Antibody mutations at an interface with argininosuccinate lyase

The target was a bacterial argininosuccinate lyase.

Target sequence: MKTLISAALVLGALAVHSPAQAEDLEFLLYNDSSSDLVEFNISPASSGDWENDLLEGGYLAPGYEIGVDIADGLTTCIYDIRGIFADGSEAEDFGLNLCDLGEYTFTD

Starting antibody Fv, numbered sequentially along each chain: VH: EVKLEESGGGLVQPGGSMKLSCVASRFTFSEYAMNWVRQSPEKGLEWVAQIHIEKYSYATHYAESVKGRFTISRDDSKSSVYLQMNNLRAEDTGIYYCTGQNFDNWGQGTLVTVSA VL: DIVMTQAAPSVPVTPGESVSISCRSSKSLGPFTIIIYVYWFLQRPGQSPQLLIYRVSNRASGVPDRFSGSGSGTAFTLRISRVEAEDVGVYYCMQIDGVTATFGAGTKLELK

A model of the two together, with the target as the first chain:
């Protein structure tokens, strides 16, 4: 079973934002496990269903990262994620505050 | 300064085989995935293969155009990465570079010519 | 699969001018997407590719500050201010999708 580890917040831009407007959320997804990540899903924590696979049939190899953009128009910070790996394992993490995280890492 | 040196290229007939080598120095080779990238006038730069480190079980990945014909391997004790090329085709002609996982260091390249 | 398109095969330039080189990536629509992190390389005549810009806008070590990268979404630009004769060569954009690297076809910078 893959271990899920939340990475330290990456403090970023100083842009001024309108207080009432939803923003896209961005973070880096790292695969520090021993197996290819073959499916990655996100959903708002209030949703009962996973969104489509972000990798779109591709994969994220061990030792690599991708940037993830959440542009669903919601103001929530709280999301669930799921990773499915080529070795058949799954990892899920519920209730993540993606407004605070700059990156997320899958480990063995 | 990181240094990568490719060798083993030359002239080969279609259907033939050839093995390329790349020797690395001045960095911790065993901590980085290694890539082969080739270049031709017709297709420009084209990624060919990658081999990861021991931590990731030396996992290998190949471009679809070479899968089943090419085999990437490494020997960490010699700081070397290799590309065994079988059943070569004219479209495999090009300059072959090795480069690390960050693509920030490249060798000088070795020319492979597949011609009758 | 992600396709990297450099629409201009060549760009003529006079030394001292500024120039921009464009790269466009294919991208699926949706509220949850992969951010395209573009890399830029220069290949001078007879030389190996040299990394100039990584992750859209970060200059690689030793690269002069007259090179800058920008872009977001699917459209990316390399800008070269005050072009020098040594900047002649072919410029490639690239991105990594998992382990697979995909290069643009290249844009040749030529002196007029």
């Amino acid at each position: 079973m893959k271990t899920l580890i939340s990475a330290a917040l990456v403090l970023g831009a100083l842009a001024v934002h309108s207080p009432a407007q939803a923003e896209d959320l961005e973070f880096l997804l790292y695969n520090d496990s021993s197996s290819d990540l073959v499916e990655f899903n996100i959903s708002p924590a209030s949703s009962g269903d996973w969104e489509n696979d972000l990798l779109e049939g591709g994969y994220l190899a061990p030792g690599y990262e991708i940037g993830v953009d959440i542009a669903d128009g919601l103001t929530t910070c709280i999301y669930d994620i799921r990773g499915i790996f080529a070795d058949g394992s799954e990892a899920e993490d519920f209730g993540l505050n993606l407004c605070d995280l700059g990156e997320y890492t899958f480990t063995d | 300064e990181v240094k990568l040196e490719e060798s083993g290229g030359g002239l080969v007939q279609p259907g033939g085989s050839m093995k390329l080598s790349c020797v690395a120095s001045r960095f911790t080779f065993s901590e980085y995935a290694m890539n082969w990238v080739r270049q031709s006038p017709e297709k420009g730069l084209e990624w060919v293969a990658q081999i990861h480190i021991e931590k990731y079980s030396y996992a290998t990945h190949y471009a679809e155009s070479v899968k089943g014909r090419f085999t990437i391997s490494r020997d960490d004790s010699k700081s070397s990465v290799y590309l065994q090329m079988n059943n070569l085709r004219a479209e495999d002609t090009g300059i072959y570079y090795c480069t690390g996982q960050n693509f920030d260091n490249w060798g000088q390249g070795t020319l492979v010519t597949v011609s009758a | 699969d992600i396709v990297m398109t450099q629409a201009a095969p060549s760009v003529p330039v006079t030394p001292g001018e500024s120039v921009s080189i464009s790269c466009r990536s294919s991208k699926s629509l949706g509220p949850f997407t992969i951010i395209i992190y573009v890399y830029w390389f220069l290949q001078r005549p007879g030389q190996s590719p040299q990394l100039l810009i990584y992750r859209v806008s970060n200059r690689a070590s030793g690269v002069p500050d007259r090179f800058s990268g920008s872009g977001s979404g699917t459209a990316f630009t390399l800008r070269i201010s005050r072009v020098e004769a040594e900047d002649v060569g072919v410029y490639y954009c690239m991105q990594i999708d998992g382990v697979t690297a995909t290069f643009g076809a290249g844009t040749k910078l030529e002196l007029k």

Every structure and outcome here came from a computer prediction, and none was measured in a laboratory.

1. The first mutant had asparagine in place of heavy Tyr56, and the result was a predicted loss. In CDR-H2, the tyrosine had hydrogen-bonded to target Asp32 and rested against target Pro62 and Gly63. Asparagine kept only the proline contact, although heavy His52 now reached target Ala61. The shorter side chain probably could not span the same patch.

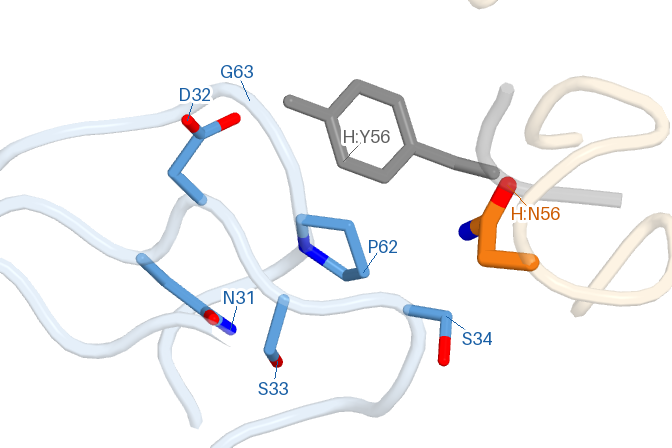
Asparagine (orange) in place of heavy Tyr56 (gray), with target residues including Asp32, Pro62 and Gly63 in blue. Here and below, any dashes link polar atoms that lie close in one sampled model; the description keeps to bonds found in a majority of the models.

2. Tyrosine in place of light Ile35 brought a large predicted loss. This CDR-L1 isoleucine had lain across target Glu26, Gly67, Val68 and Asp69, its backbone hydrogen-bonded to that of the glycine. The mutant could not be placed reliably, so crowding by the ring was only a possible explanation.

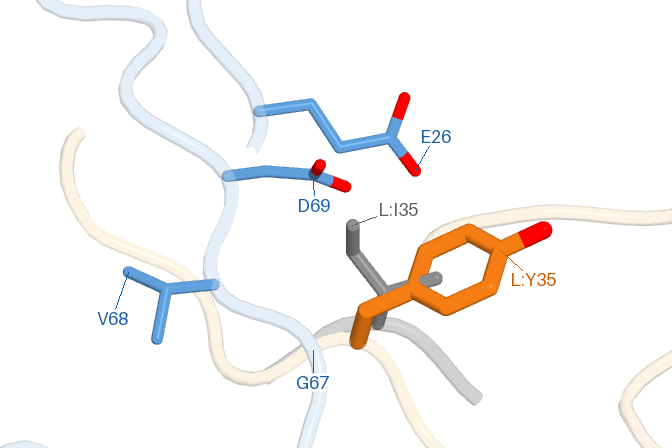
Tyrosine in place of light Ile35, with target Glu26, Gly67, Val68 and Asp69.

3. Tyrosine in place of light Phe32, together with serine in place of light Thr33, gave a predicted gain. The CDR-L1 ring still met target Ile42, Glu51, Leu54, Ile70 and Asp72, losing target Tyr79 but adding a hydrogen bond to the aspartate. Serine preserved the backbone bond to target Asp69. A hydroxyl plausibly suited this partly acidic pocket, but neither mutation was tested alone. Both went into the current lead.

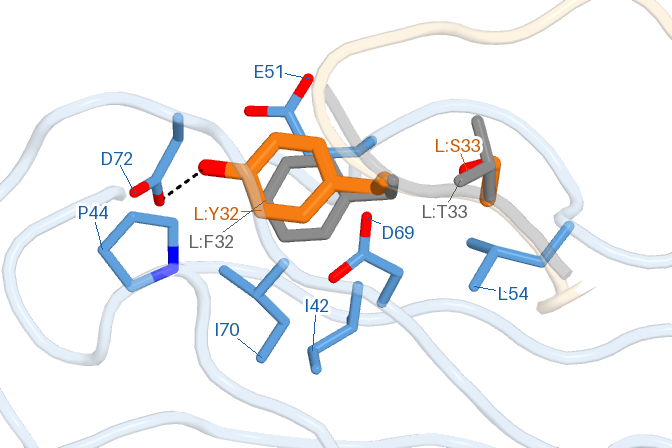
Tyrosine and serine in place of light Phe32 and Thr33, with target Ile42, Leu54, Asp69 and Asp72.

4. With valine in place of light Pro31, a large loss was predicted. This CDR-L1 position kept its backbone bond to target Ala71 and its contact with target Asp72, and even added packing against the alanine. Elsewhere, heavy His52 lost touch with target Gly63. These small changes hardly explained the result; perhaps proline's rigidity had held the loop in shape.

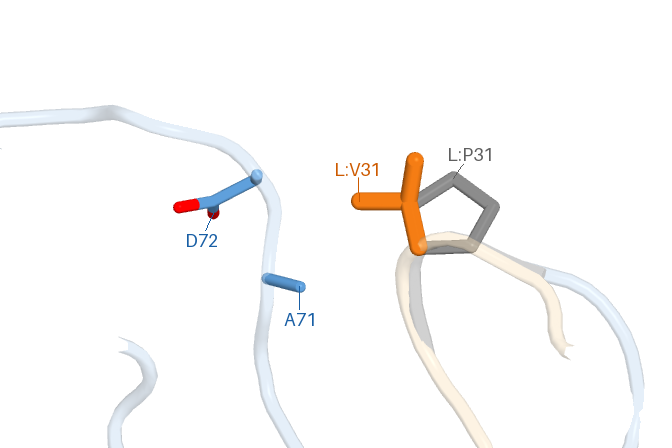
Valine in place of light Pro31, with target Ala71 and Asp72.

5. Isoleucine in place of heavy Tyr56 produced a large predicted loss. The bond to target Asp32 vanished, and isoleucine found no lasting contact. The antibody shifted, with heavy Gln50 and His52 both losing their packing against target Tyr64, and the histidine also leaving target Gly63. Hydrophobic bulk alone apparently could not replace a long aromatic side chain with a polar tip.

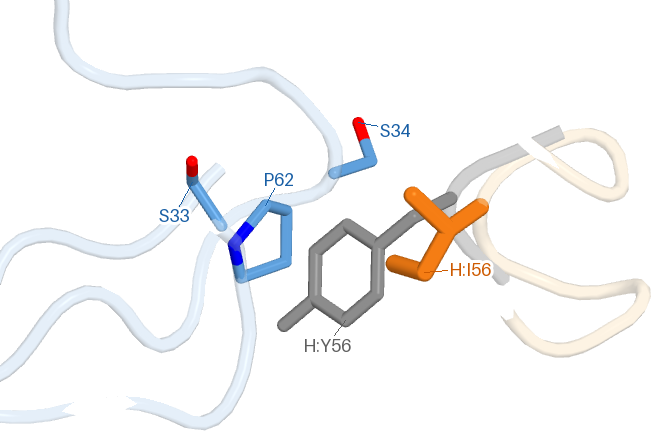
Isoleucine in place of heavy Tyr56, with the earlier binder laid onto the new pose beside target Ser33, Ser34 and Pro62.

6. Next came glutamate in place of light Pro31 and serine in place of light Val99, for a large predicted loss. In the current lead, the proline had sat against target Asp72 and the CDR-L3 valine against target Tyr64. No trustworthy arrangement emerged for the mutant. Charge repulsion, a looser loop or lost hydrophobic contact could each have contributed.

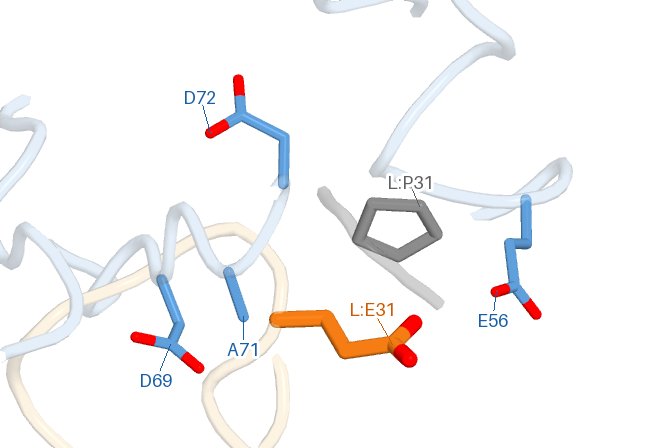
Glutamate in place of light Pro31, overlaid on the earlier pose with target Glu56, Asp69, Ala71 and Asp72.

7. Combining glutamine in place of heavy Tyr56 with leucine in place of light Tyr37 led to a large predicted loss. Glutamine retained target Pro62 but gave up target Asp32 and Gly63. In CDR-L1, leucine lost the ring's contacts with target Leu28 and Gly67, and the antibody changed position. Both sites may have needed an aromatic ring's reach, though their effects could not be separated.

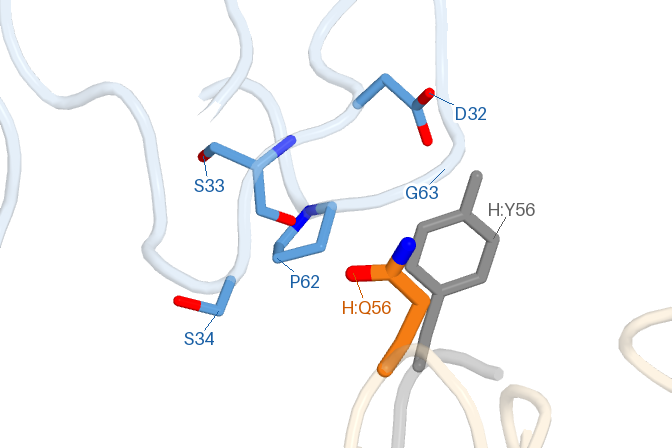
Glutamine in place of heavy Tyr56, with target Asp32, Pro62 and Gly63.

8. Aspartate in place of light Pro31 came out as a large predicted loss. The modelled complex was too uncertain to tell whether the contacts with target Ala71 and Asp72 survived. An acid beside that aspartate could have been repelled, but neutral valine had also fared badly, which suggested the missing proline ring as the common cause.

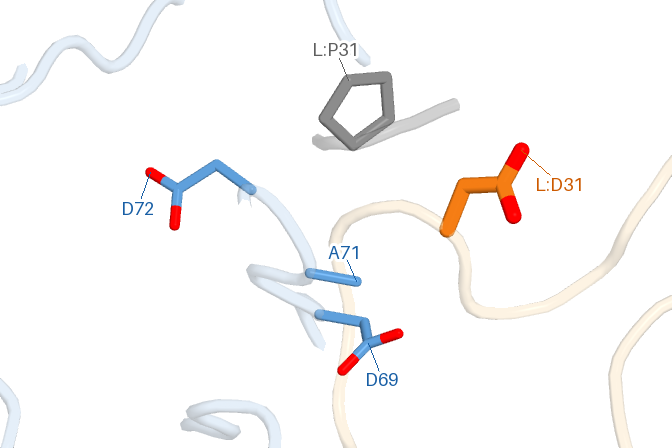
Aspartate in place of light Pro31, overlaid on the earlier pose with target Asp69, Ala71 and Asp72.

9. Leucine in place of light Gly98 yielded a predicted gain. The CDR-L3 glycine had only grazed target Tyr59, Tyr64 and Ile66, whereas leucine settled against target Gly58 and Tyr59. A nonpolar side chain probably filled space that glycine had left empty. The mutation joined the current lead.

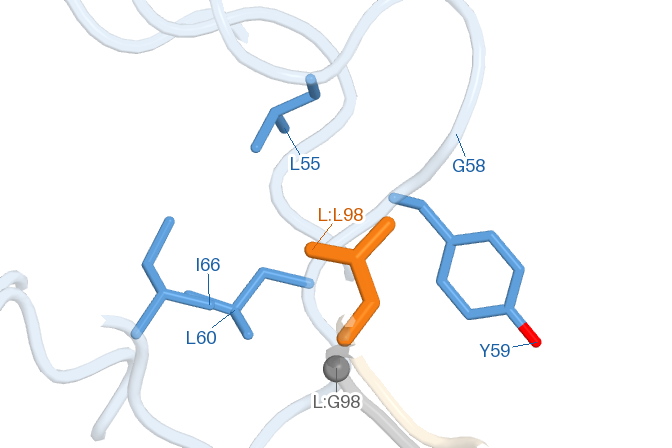
Leucine in place of light Gly98, with target Leu55, Gly58, Tyr59, Leu60 and Ile66.

10. For tryptophan in place of light Tyr37, the prediction was a gain. It kept target Leu28 and Gly67 and extended to target Glu65 and Ile66, while light Val99 picked up target Tyr59. The broader ring seemed to cover more of the target strand, consistent with the smaller leucine having lost contact here. The current lead now carried this tryptophan too.

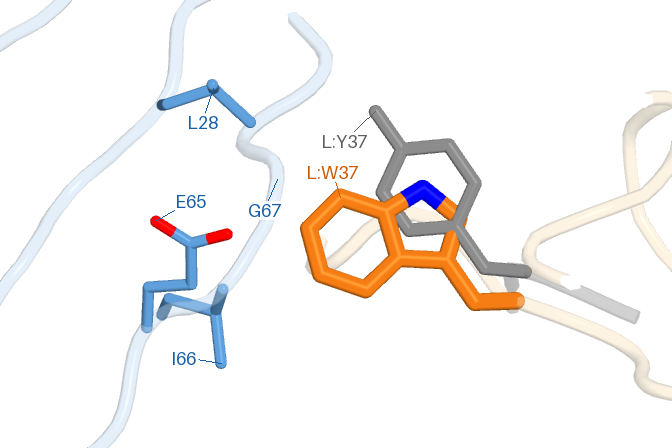
Tryptophan in place of light Tyr37, with target Leu28, Glu65, Ile66 and Gly67.

11. Threonine in place of light Ser57 left the prediction essentially unchanged. Neither residue at this CDR-L2 position made a persistent target contact, which probably explained the tolerance. Light Val99 lost target Tyr59 without evident cost, and the current lead kept its serine.

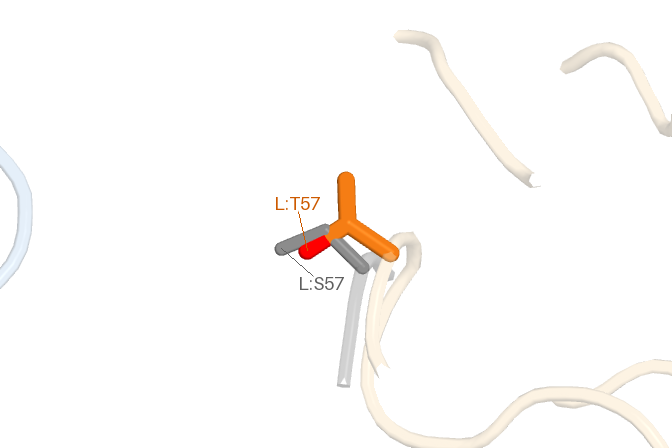
Threonine in place of light Ser57, with no target residue near enough to draw.

12. Leucine in place of heavy Ala33 made no appreciable predicted difference. Unlike alanine, it reached target Tyr64 from CDR-H1, but light Val99 parted from target Tyr59. The added contact apparently offered no net benefit, and the mutation was not kept.

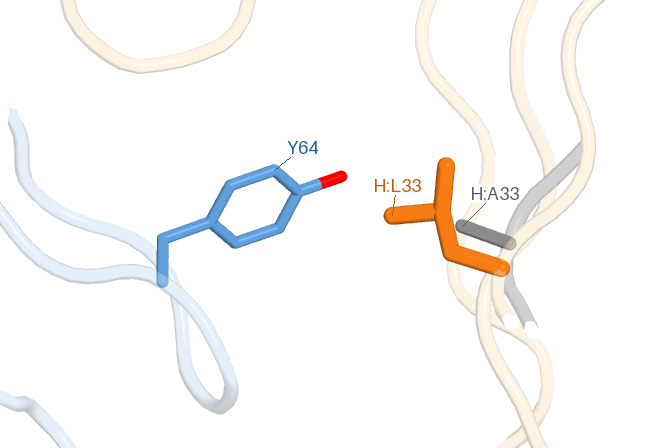
Leucine in place of heavy Ala33, with target Tyr64.

13. The mutant with leucine in place of light Ser33 showed a large predicted loss. The backbone bond to target Asp69 remained. Light Val99 lost target Tyr59, but that had also happened in neutral mutants, so the contacts did not explain the outcome. This position may have preferred small polar residues such as serine and threonine.

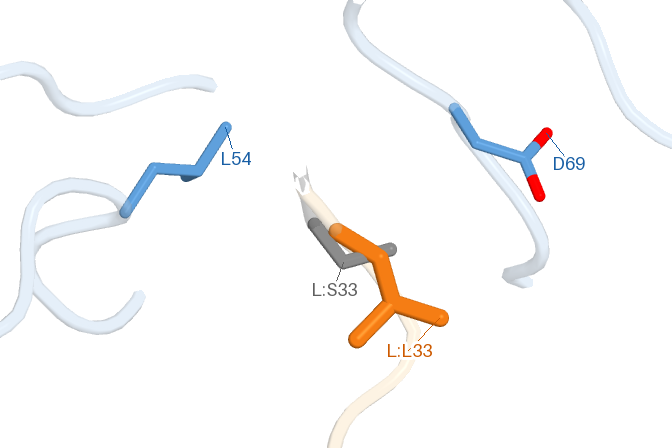
Leucine in place of light Ser33, with target Leu54 and Asp69.

14. Aspartate in place of heavy Glu31, paired with leucine in place of heavy Ala33, was predicted to be about level with the current lead. Neither acidic residue engaged the target steadily from CDR-H1. Leucine again met target Tyr64, to which heavy His61 added a hydrogen bond, while light Val99 lost target Tyr59. The extra contacts brought no clear advantage, and neither mutation was retained.

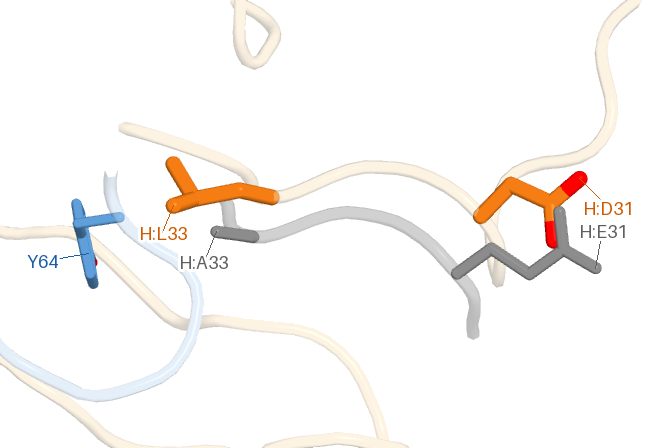
Aspartate and leucine in place of heavy Glu31 and Ala33, with target Tyr64.

15. Putting glycine in place of light Tyr32 resulted in a large predicted loss. The tyrosine had nestled among target Ile42, Glu51, Leu54 and Ile70 and bonded to target Asp72. Glycine merely brushed target Leu54 and Asp69, probably leaving the pocket empty and the loop more flexible.

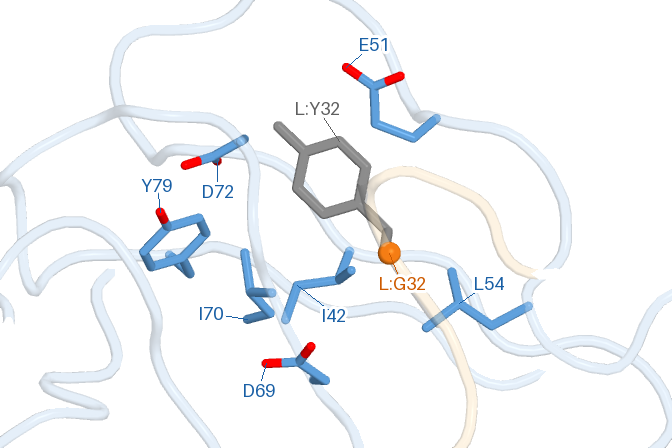
Glycine in place of light Tyr32, with target Ile42, Glu51, Leu54, Ile70 and Asp72.

16. Methionine in place of light Ile35 was roughly neutral in the prediction. It reproduced the contacts with target Glu26, Gly67, Val68 and Asp69, including the backbone bond, and light Ile34 gained target Leu54. A flexible nonpolar chain seemed to fit where tyrosine's ring had not. The current lead kept isoleucine.

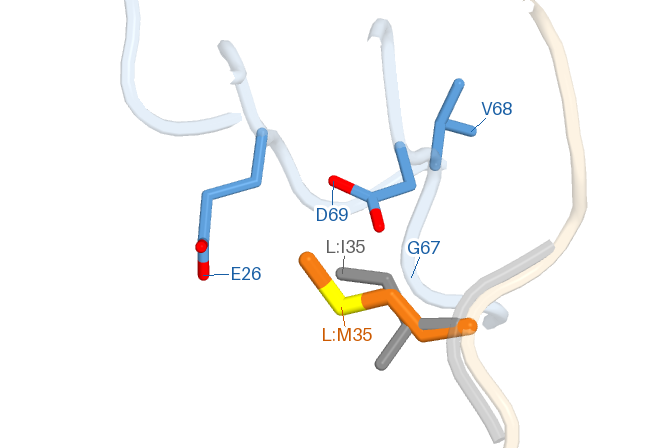
Methionine in place of light Ile35, with target Glu26, Gly67, Val68 and Asp69.

The best design overall was mutant 10, which carried light Tyr32, Ser33, Trp37 and Leu98. It represented a large predicted gain over the start, and its interface was modelled with confidence.

Final sequence: VH: EVKLEESGGGLVQPGGSMKLSCVASRFTFSEYAMNWVRQSPEKGLEWVAQIHIEKYSYATHYAESVKGRFTISRDDSKSSVYLQMNNLRAEDTGIYYCTGQNFDNWGQGTLVTVSA VL: DIVMTQAAPSVPVTPGESVSISCRSSKSLGPYSIIIWVYWFLQRPGQSPQLLIYRVSNRASGVPDRFSGSGSGTAFTLRISRVEAEDVGVYYCMQIDLVTATFGAGTKLELK

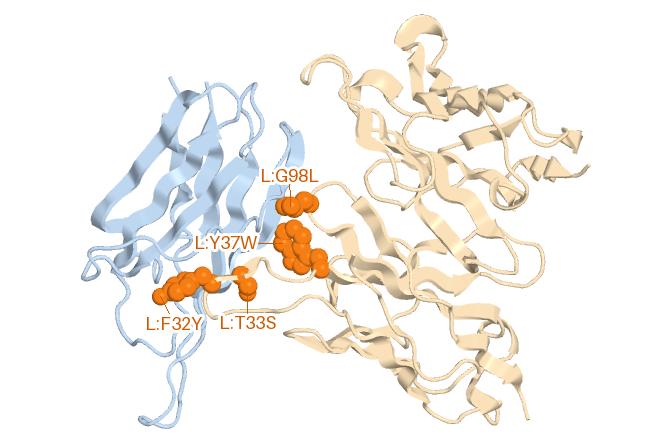
The whole final complex, with the target pale blue, the binder pale orange and side chains that differ from the start as orange spheres.

Against this target, the predictions favored a CDR-L1 whose backbone bonded to target Gly67, Asp69 and Ala71. Along that light-chain loop, they preferred proline at 31, a pocket-filling aromatic ring at 32, a small polar residue at 33, isoleucine or methionine at 35, and a broad tryptophan ring at 37. They also favored nonpolar light Leu98 against target Tyr59, and heavy Tyr56, which in the final model hydrogen-bonded to target Tyr30 and Asp32.

Other modelled contacts went untested by mutation. These included salt bridges from heavy Lys55 to target Asp32 and from light Arg55 to target Glu65, as well as heavy Gln50 and His52 against target Tyr64, and heavy His61 against target Tyr59.

The changes to avoid, by these predictions, were replacing light Pro31, trading the rings at light 32 or heavy 56 for smaller side chains, and introducing leucine at light 33 or tyrosine at light 35.